Researcher: Our antibody Fv covers a largely acidic surface of strands and loops on an EfeO-type cupredoxin-like domain-containing protein from Azospirillum.

Target: MSAAASPTLAGDDPSFIIEFNDGTMSPQRLEVPADTRFELRLVNKGRTPAEFESLPLRKEKVLAPESESFMVIKGLDPGEYPFFDDFHPEAPPAVLVAK

Starting design: VH: QVQLQQPGAELVKPGASVKLSCKASGYTSTDLYIHWVKQRPGHGLEWIGEIYIAKGDTNYNEKIQKKATLTADKSSSTAFMQLSSLTSEDSAVYYCARGRASSYFDVWGAGTTVTVSS VL: DILLTQSPAILSVSPGERVSFSCRASQSIDDNLHWYQQRTNGSPRLLIKYASYSLSGIPSRFSGSGSGTDFTLSINSVESEDIANYYCQQSNDEQLTFGSGTKLEIK

This is the structural model for those sequences.
Amino acid sequence: MSAAASPTLAGDDPSFIIEFNDGTMSPQRLEVPADTRFELRLVNKGRTPAEFESLPLRKEKVLAPESESFMVIKGLDPGEYPFFDDFHPEAPPAVLVAK
Amino acid sequence: QVQLQQPGAELVKPGASVKLSCKASGYTSTDLYIHWVKQRPGHGLEWIGEIYIAKGDTNYNEKIQKKATLTADKSSSTAFMQLSSLTSEDSAVYYCARGRASSYFDVWGAGTTVTVSS
Amino acid sequence: DILLTQSPAILSVSPGERVSFSCRASQSIDDNLHWYQQRTNGSPRLLIKYASYSLSGIPSRFSGSGSGTDFTLSINSVESEDIANYYCQQSNDEQLTFGSGTKLEIK
């Protein structure tokens, strides 16, 4: 196994969930800790593809229908980090709020 | 719909510099990654670098000689690429393109043709 | 840097034929591979993102497949408007690279 294979998620890292459902994202406003490593769990409950995309975080993850995935976010400066689902551009964007 | 506007052509002398512009229209956010791509006549596409308009952060292709300096004017949603110390090898079409978070290019400008002639 | 090798350099086919374009990465890039079409005197156009997801407005005859190091773009029935160069591009790291391209010609 390569030493650079995967980020390690310790049992103490906070974990947060974002749900996608054919053009909806929940929650619309998600508070996360600033300056802290955390896991973001992405769950697509819909029957169409979904996408977590955030330009200020520079993170993007495509989710097949009825699937889930995760990503590790390294410490964020305090602030707001909008994200959207590019498969459903009519949906209002959501936001991560780092405090 | 986002559009990227580039001037059509620039004629420059060897050794000079030129500043190319890429103006985004139909877009109200400064959360915008602009990439620059070079294409010499009869050749493929070569990525030059990128700039994040909101903060001016840049990332350049490390495998090619640095000719380009990327800047941005956030108030006008315009990216600029200055090419310096021009030679005939710099004659090419230069595209700007919008990058998504994973750096694929879903909107392209029409390109600026730079001709370096003695 | 991640090298993308496209083969063959030229594909010459008759209208209505199925054609496949190959792109091979020098290391695994998972699904971080995107395909572009560039017609003569035109700008590149994104066809496929993440190896297999077609963009809105792209004709259904275009499809993409693959992951890891081997990727394929296919046209299931070539039309005359498909005459173009086709490029793959990777976004697996911050040093973006394009393949050298494959030119599609109609016999």
């Amino acid at each position: 196994m390569s030493a650079a294979a995967s980020p390690t998620l310790a049992g103490d890292d906070p974990s947060f969930i974002i749900e996608f459902n054919d053009g909806t994202m929940s929650p619309q406003r998600l508070e996360v800790p600033a300056d802290t490593r955390f896991e973001l769990r992405l769950v697509n409950k819909g029957r169409t593809p979904a996408e977590f995309e955030s330009l200020p975080l520079r993170k993007e993850k495509v989710l097949a229908p009825e699937s889930e995935s995760f990503m590790v976010i390294k410490g964020l400066d305090p602030g707001e980090y909008p994200f959207f689902d590019d498969f459903h551009p009519e949906a209002p964007p959501a936001v991560l709020v780092a405090k | 719909q986002v559009q990227l506007q580039q001037p059509g052509a620039e004629l420059v002398k060897p050794g000079a510099s030129v500043k190319l512009s890429c103006k985004a229209s139909g877009y109200t956010s400064t959360d915008l990654y602009i990439h620059w791509v070079k294409q010499r006549p009869g050749h493929g596409l070569e990525w030059i670098g990128e700039i994040y308009i909101a903060k001016g952060d840049t990332n350049y292709n490390e495998k090619i000689q640095k000719k380009a300096t990327l800047t941005a004017d956030k108030s006008s949603s315009t990216a600029f690429m200055q090419l310096s110390s021009l030679t005939s090898e710099d004659s090419a079409v230069y595209y700007c393109a919008r990058g998504r978070a994973s750096s694929y290019f879903d909107v392209w400008g029409a390109g600026t043709t730079v001709t370096v002639s003695s | 840097d991640i090298l993308l090798t496209q083969s063959p350099a030229i594909l010459s086919v008759s209208p209505g034929e199925r054609v496949s374009f190959s792109c091979r990465a020098s290391q695994s890039i998972d699904d971080n591979l995107h395909w572009y079409q560039q017609r003569t005197n035109g700008s590149p156009r994104l066809l496929i993102k993440y190896a297999s997801y077609s963009l809105s407005g792209i004709p259904s005859r275009f499809s993409g497949s693959g992951s890891g190091t081997d990727f394929t773009l296919s046209i299931n029935s070539v039309e005359s408007e498909d005459i173009a160069n086709y490029y793959c591009q990777q976004s697996n790291d911050e040093q973006l690279t394009f393949g050298s391209g494959t030119k599609l010609e109609i016999k």

Modeller: All structures and outcomes here are computed, not measured. Numbering is sequential along each chain. H: and L: mark heavy and light chains, and target residues have no prefix. Each mutant faces the incumbent, the best design so far.

Researcher: H:Y27 grazes L55, H:E50 forms a salt bridge with R58, and L:Y53 rests on P49, V62 and F87. Does H:Y27F/H:E50T/L:Y53F improve affinity?

Modeller: No, predicted affinity drops sharply, and no reliable pose emerges. Both phenylalanines keep the ring, so the lost salt bridge is my suspect, though nothing isolates it.

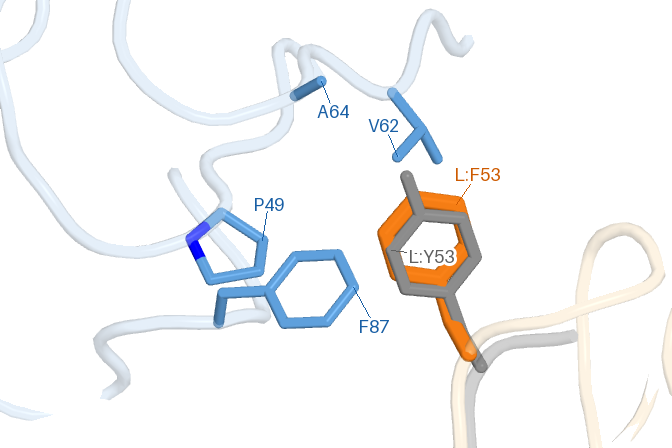
L:Y53F beside P49, V62, A64 and F87, with the old side chain gray, the new one orange and target residues blue. Dashes in these pictures mark polar contacts in a single prediction; a bond that most other predictions lack is treated as absent in the text.

Researcher: H:S102 and H:Y104 both hydrogen-bond to E60, while L:L55 has no steady contact. Is H:S102L/H:Y104R/L:L55M worth keeping?

Modeller: Not especially; predicted binding barely changes, so the incumbent stays. H:R104 pairs with E51, E53, E60 and D86, and H:L102 packs against R58 and E60, but H:A101 loses its backbone bond to E60. Gains and losses may cancel.

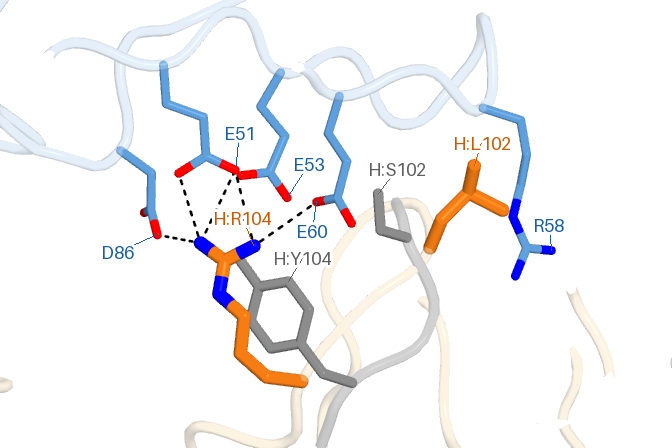
H:Y104R and H:S102L near E51, E53, R58, E60 and D86.

Researcher: H:Y33 lies against L55 and R58 and hydrogen-bonds to L55's backbone. Estimate the effect of H:Y33F/H:Y104A/L:Y53G.

Modeller: It likely impairs binding severely, leaving the pose uncertain. Losing one hydroxyl and two whole rings probably strips away too much bonding and packing.

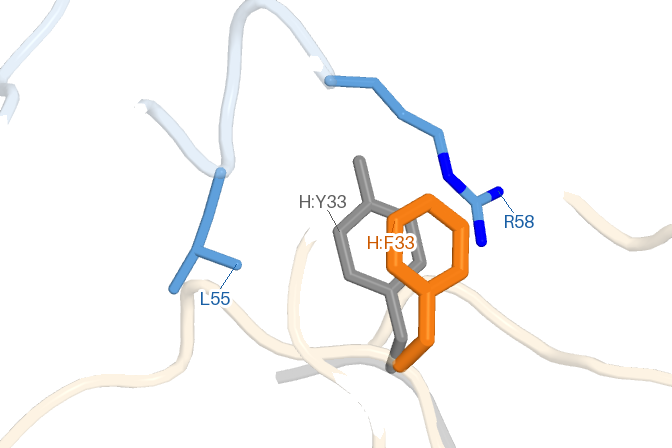
H:Y33F near L55 and R58, overlaid on the incumbent's pose.

Researcher: H:T28 makes no steady contact. How would H:T28K/H:S102R/H:Y104R, changing both heavy-chain partners of E60 mentioned earlier, affect the interaction?

Modeller: It is predicted to strengthen it, making this the incumbent. H:R104 again bridges to E51, E53, E60 and D86, H:R102 keeps the backbone bond to E60, and H:K28 stays clear. Positive charge plausibly suits this acidic patch, although H:Y104R brought no net gain with its earlier companions.

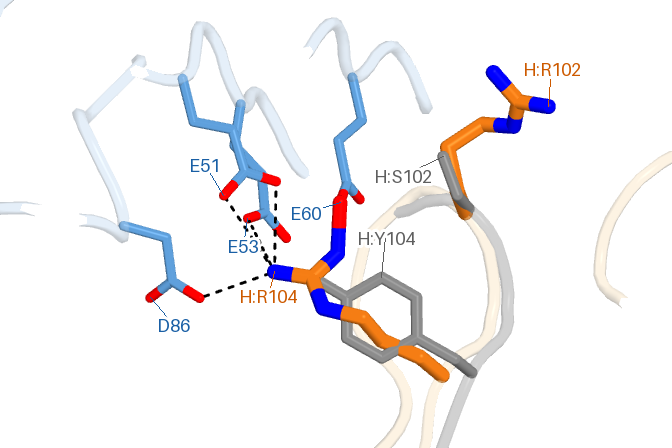
H:Y104R and H:S102R with E51, E53, E60 and D86.

Researcher: H:Y33 holds L55 and R58, and H:Y52 brushes L55 and P56. Does H:Y33K/H:Y52R raise affinity?

Modeller: No, modelled affinity falls steeply, with no dependable pose. This corner offers hydrophobic side chains and a positive R58, so added cations probably fit poorly.

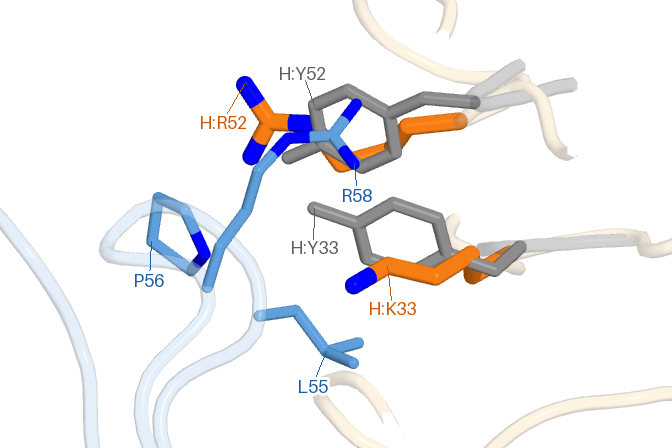
H:Y33K and H:Y52R near L55, P56 and R58.

Researcher: H:A101 nestles among E53, R58, K59 and E60, bonding through its backbone; L:D31 has no regular partner. Would you keep H:A101D/L:D31F?

Modeller: No, predicted binding declines greatly, and the placement becomes unreliable. Aspartate may crowd this snug site and repel E53 and E60.

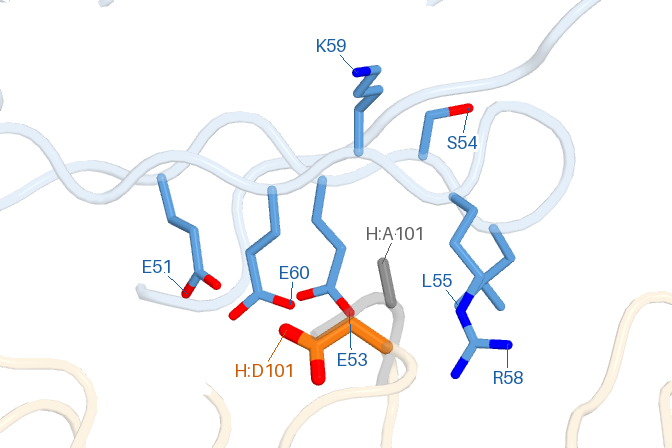
H:A101D overlaid on the incumbent's pose, among E51, E53, L55, R58, K59 and E60.

Researcher: H:R102 contacts E60, H:S103 hydrogen-bonds to R58, and H:R104 engages the acidic cluster. What is your estimate for H:R102S/H:S103G/H:R104Y?

Modeller: It likely impairs binding badly; no convincing pose remains. Giving up H:R104's salt bridges could contribute, but the three edits cannot be separated here.

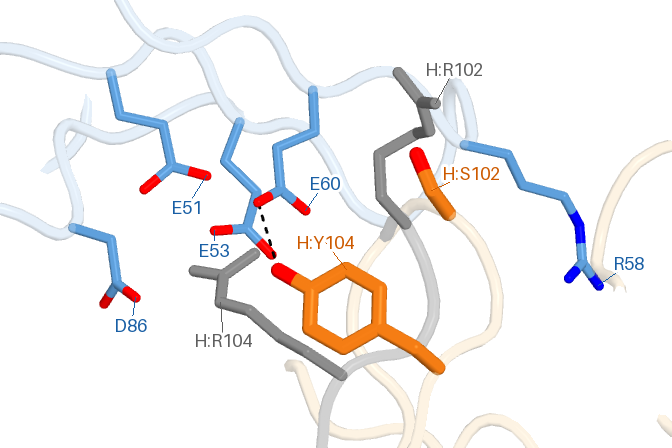
H:R104Y and H:R102S near E51, E53, R58, E60 and D86.

Researcher: L:K49 pairs with E51 and D86 and leans on F87. L:Y50 bonds to E60 and covers V62. How would H:Y33E/L:K49N/L:Y50G, also replacing the ring against L55, change things?

Modeller: It would greatly weaken the predicted interaction, leaving no trustworthy pose. Both chains give up aromatic packing, and the light chain loses a complementary charge, so several losses may add up.

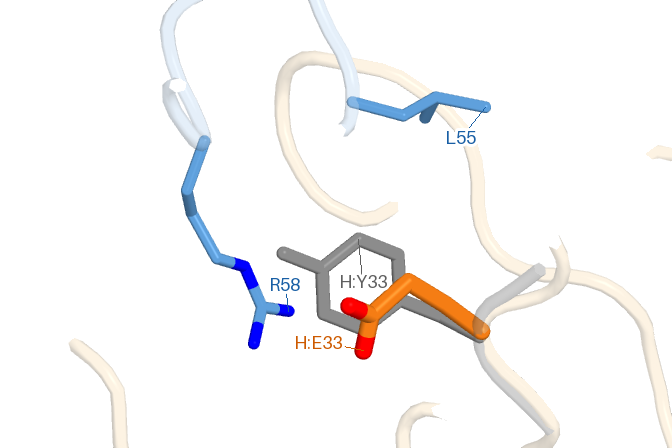
H:Y33E near L55 and R58, superposed on the incumbent's pose.

Researcher: H:D57 lacks a steady contact, and H:S103 bonds to R58. Is affinity higher with H:D57T/H:S103G?

Modeller: Yes, predicted affinity improves, and this becomes the incumbent. Neither new residue holds the target, but H:A101 now packs on L55. Glycine may let the loop settle differently, or shedding an acid may help. The serine's bond appears dispensable.

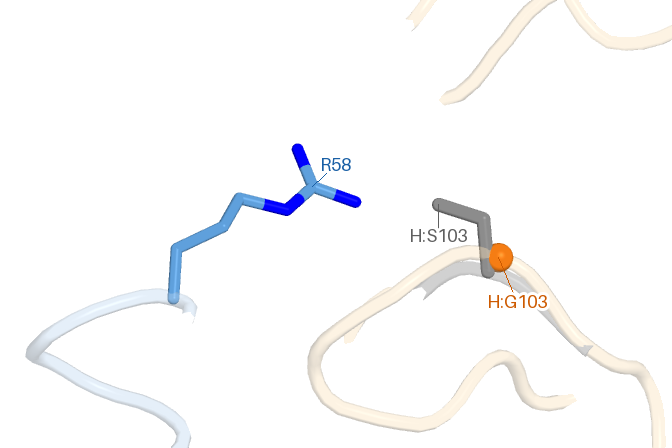
H:S103G beside R58.

Researcher: H:R100 packs on E53 and F84 and pairs with D86. H:Y33 still covers L55, and L:Y50 covers E60 and V62. Is H:Y33L/H:R100D/L:Y50I worth adopting?

Modeller: No, expected binding declines heavily, and the pose is unresolved. Aspartate would face acids, a likely repulsion, while leucine and isoleucine cannot supply the tyrosines' hydrogen bonds.

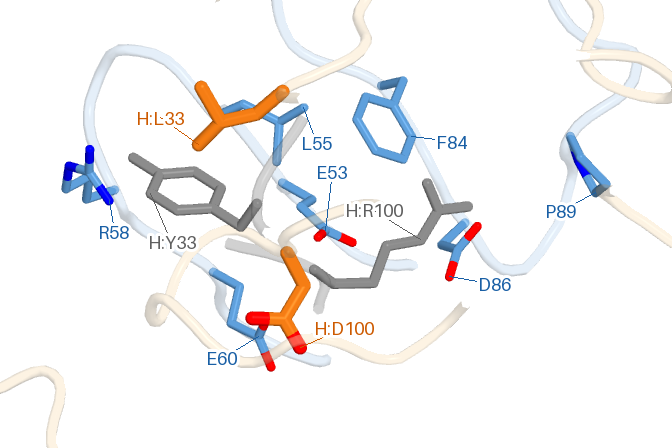
H:R100D and H:Y33L near E53, L55, R58, F84 and D86.

Researcher: H:R102 packs on E60 and bonds to it through the backbone; H:T57 and L:L55 have no steady partners. Your estimate for H:T57D/H:R102S/L:L55M?

Modeller: It likely maintains binding, so the incumbent stands. H:S102 keeps the backbone bond and adds another hydrogen bond to E60, while H:A101 loses its packing on L55. Neither H:R102 nor H:T57 seems essential.

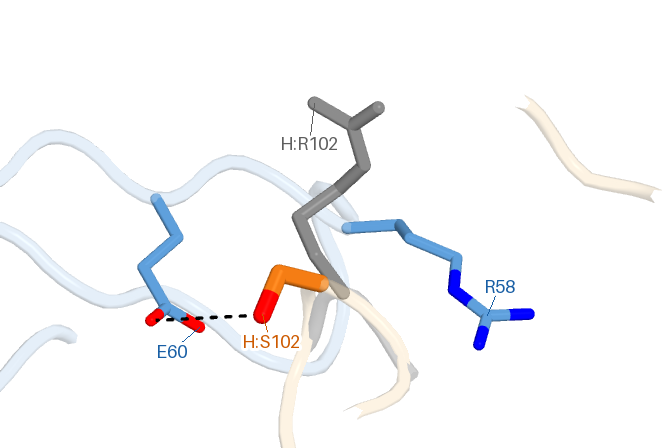
H:R102S with R58 and E60.

Researcher: L:A51 has no steady contact. How would H:R102S/H:R104Y/L:A51T, replacing the arginines at E60 and the acidic cluster, alter the interaction?

Modeller: It is predicted to weaken it. H:Y104 hydrogen-bonds to E51 and E60, but the salt bridges vanish, as does H:A101's packing on L55. Since H:R102S was just tolerated, losing H:R104 is the likeliest cause, though L:A51T is not excluded.

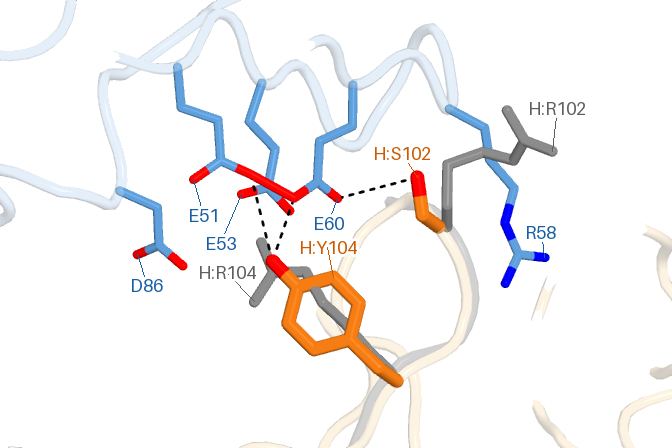
H:R104Y and H:R102S beside E51, E53, R58, E60 and D86.

Researcher: H:G56, L:A51 and L:E94 all lack steady contacts. Does H:G56E/L:A51V/L:E94M improve affinity?

Modeller: Yes, computed affinity improves, and this mutant becomes the incumbent. L:M94 just brushes R58, H:R102 gains a hydrogen bond to R58's backbone, and H:D31 leaves L55. These small shifts don't clearly explain the gain.

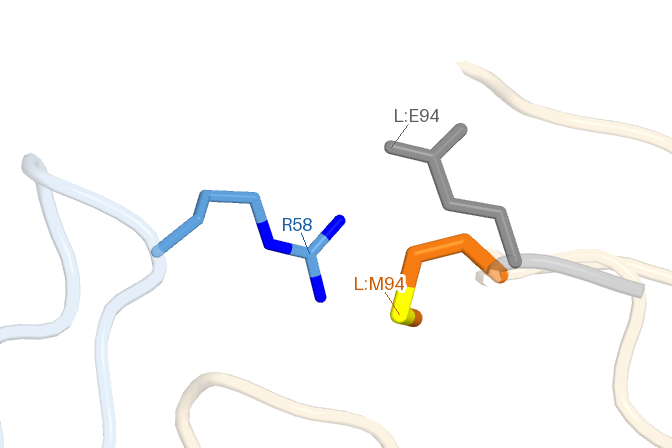
L:E94M near R58.

Researcher: H:A101 sits against E53, L55, R58 and E60, and L:K49 bridges to E51 and D86. Would H:A101Y/L:K49R be worth keeping?

Modeller: No, predicted binding declines drastically, with no credible pose. Arginine preserves the charge, so I suspect tyrosine is too bulky for the alanine's site, though neither edit is tried alone.

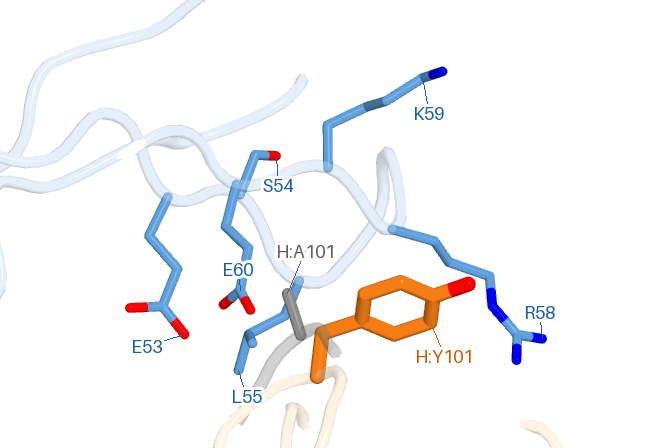
H:A101Y among E53, S54, L55, R58, K59 and E60.

Researcher: H:A54, L:N32 and L:Q95 make no lasting contact. What do you estimate for H:A54P/L:N32K/L:Q95P?

Modeller: It likely maintains binding, and the incumbent stays. The new residues also stay off the target. H:D31 regains L55, while H:A101 loses its packing on E53 and its hold on E60, apparently with little net effect.

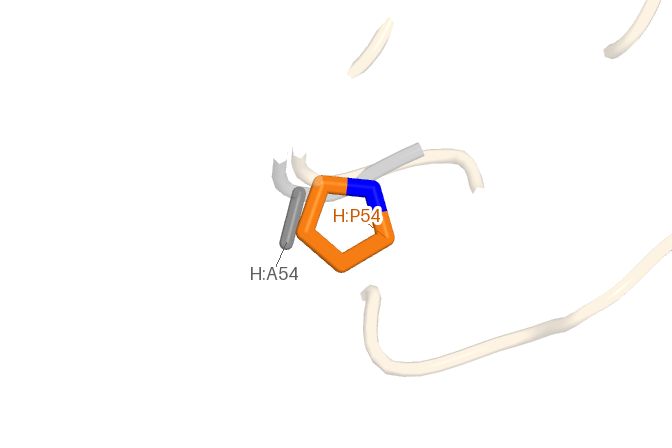
H:A54P, with no target residue close enough to draw.

Researcher: Which design is best overall, and what does this target want?

Modeller: The best carries H:T28K/H:G56E/H:D57T/H:S102R/H:S103G/H:Y104R/L:A51V/L:E94M. It has a confidently modelled interface and is predicted to bind far better than the start.

Final design: VH: QVQLQQPGAELVKPGASVKLSCKASGYKSTDLYIHWVKQRPGHGLEWIGEIYIAKETTNYNEKIQKKATLTADKSSSTAFMQLSSLTSEDSAVYYCARGRARGRFDVWGAGTTVTVSS VL: DILLTQSPAILSVSPGERVSFSCRASQSIDDNLHWYQQRTNGSPRLLIKYVSYSLSGIPSRFSGSGSGTDFTLSINSVESEDIANYYCQQSNDMQLTFGSGTKLEIK

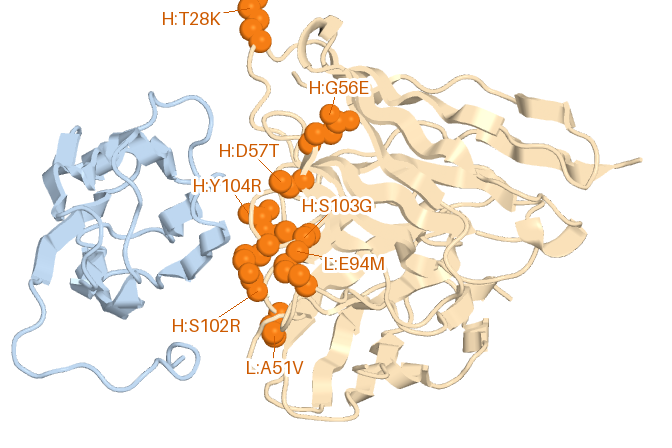
The final complex, with the target pale blue, the binder pale orange and side chains that differ from the start as orange spheres.

Modeller: The predictions favor positive side chains facing E51, E53, E60 and D86, supplied by H:R100, H:R104 and L:K49. Around them they favor tyrosines: H:Y33 on L55 and R58, L:Y50 on E60 and V62, and L:Y53 on P49, V62 and F87. R58 takes an acidic partner, H:E50.

In the heavy chain's third binding loop, they favor a small H:A101 with its backbone against the target, and they accept glycine at H:103. H:102 tolerates serine, leucine or arginine, probably because its backbone does the bonding.

They argue against acids facing the acidic cluster, cations beside L55 and P56, bulk at H:101 and stripping out the contacting tyrosines. Every mutant combines edits, so these preferences for individual positions remain inferences.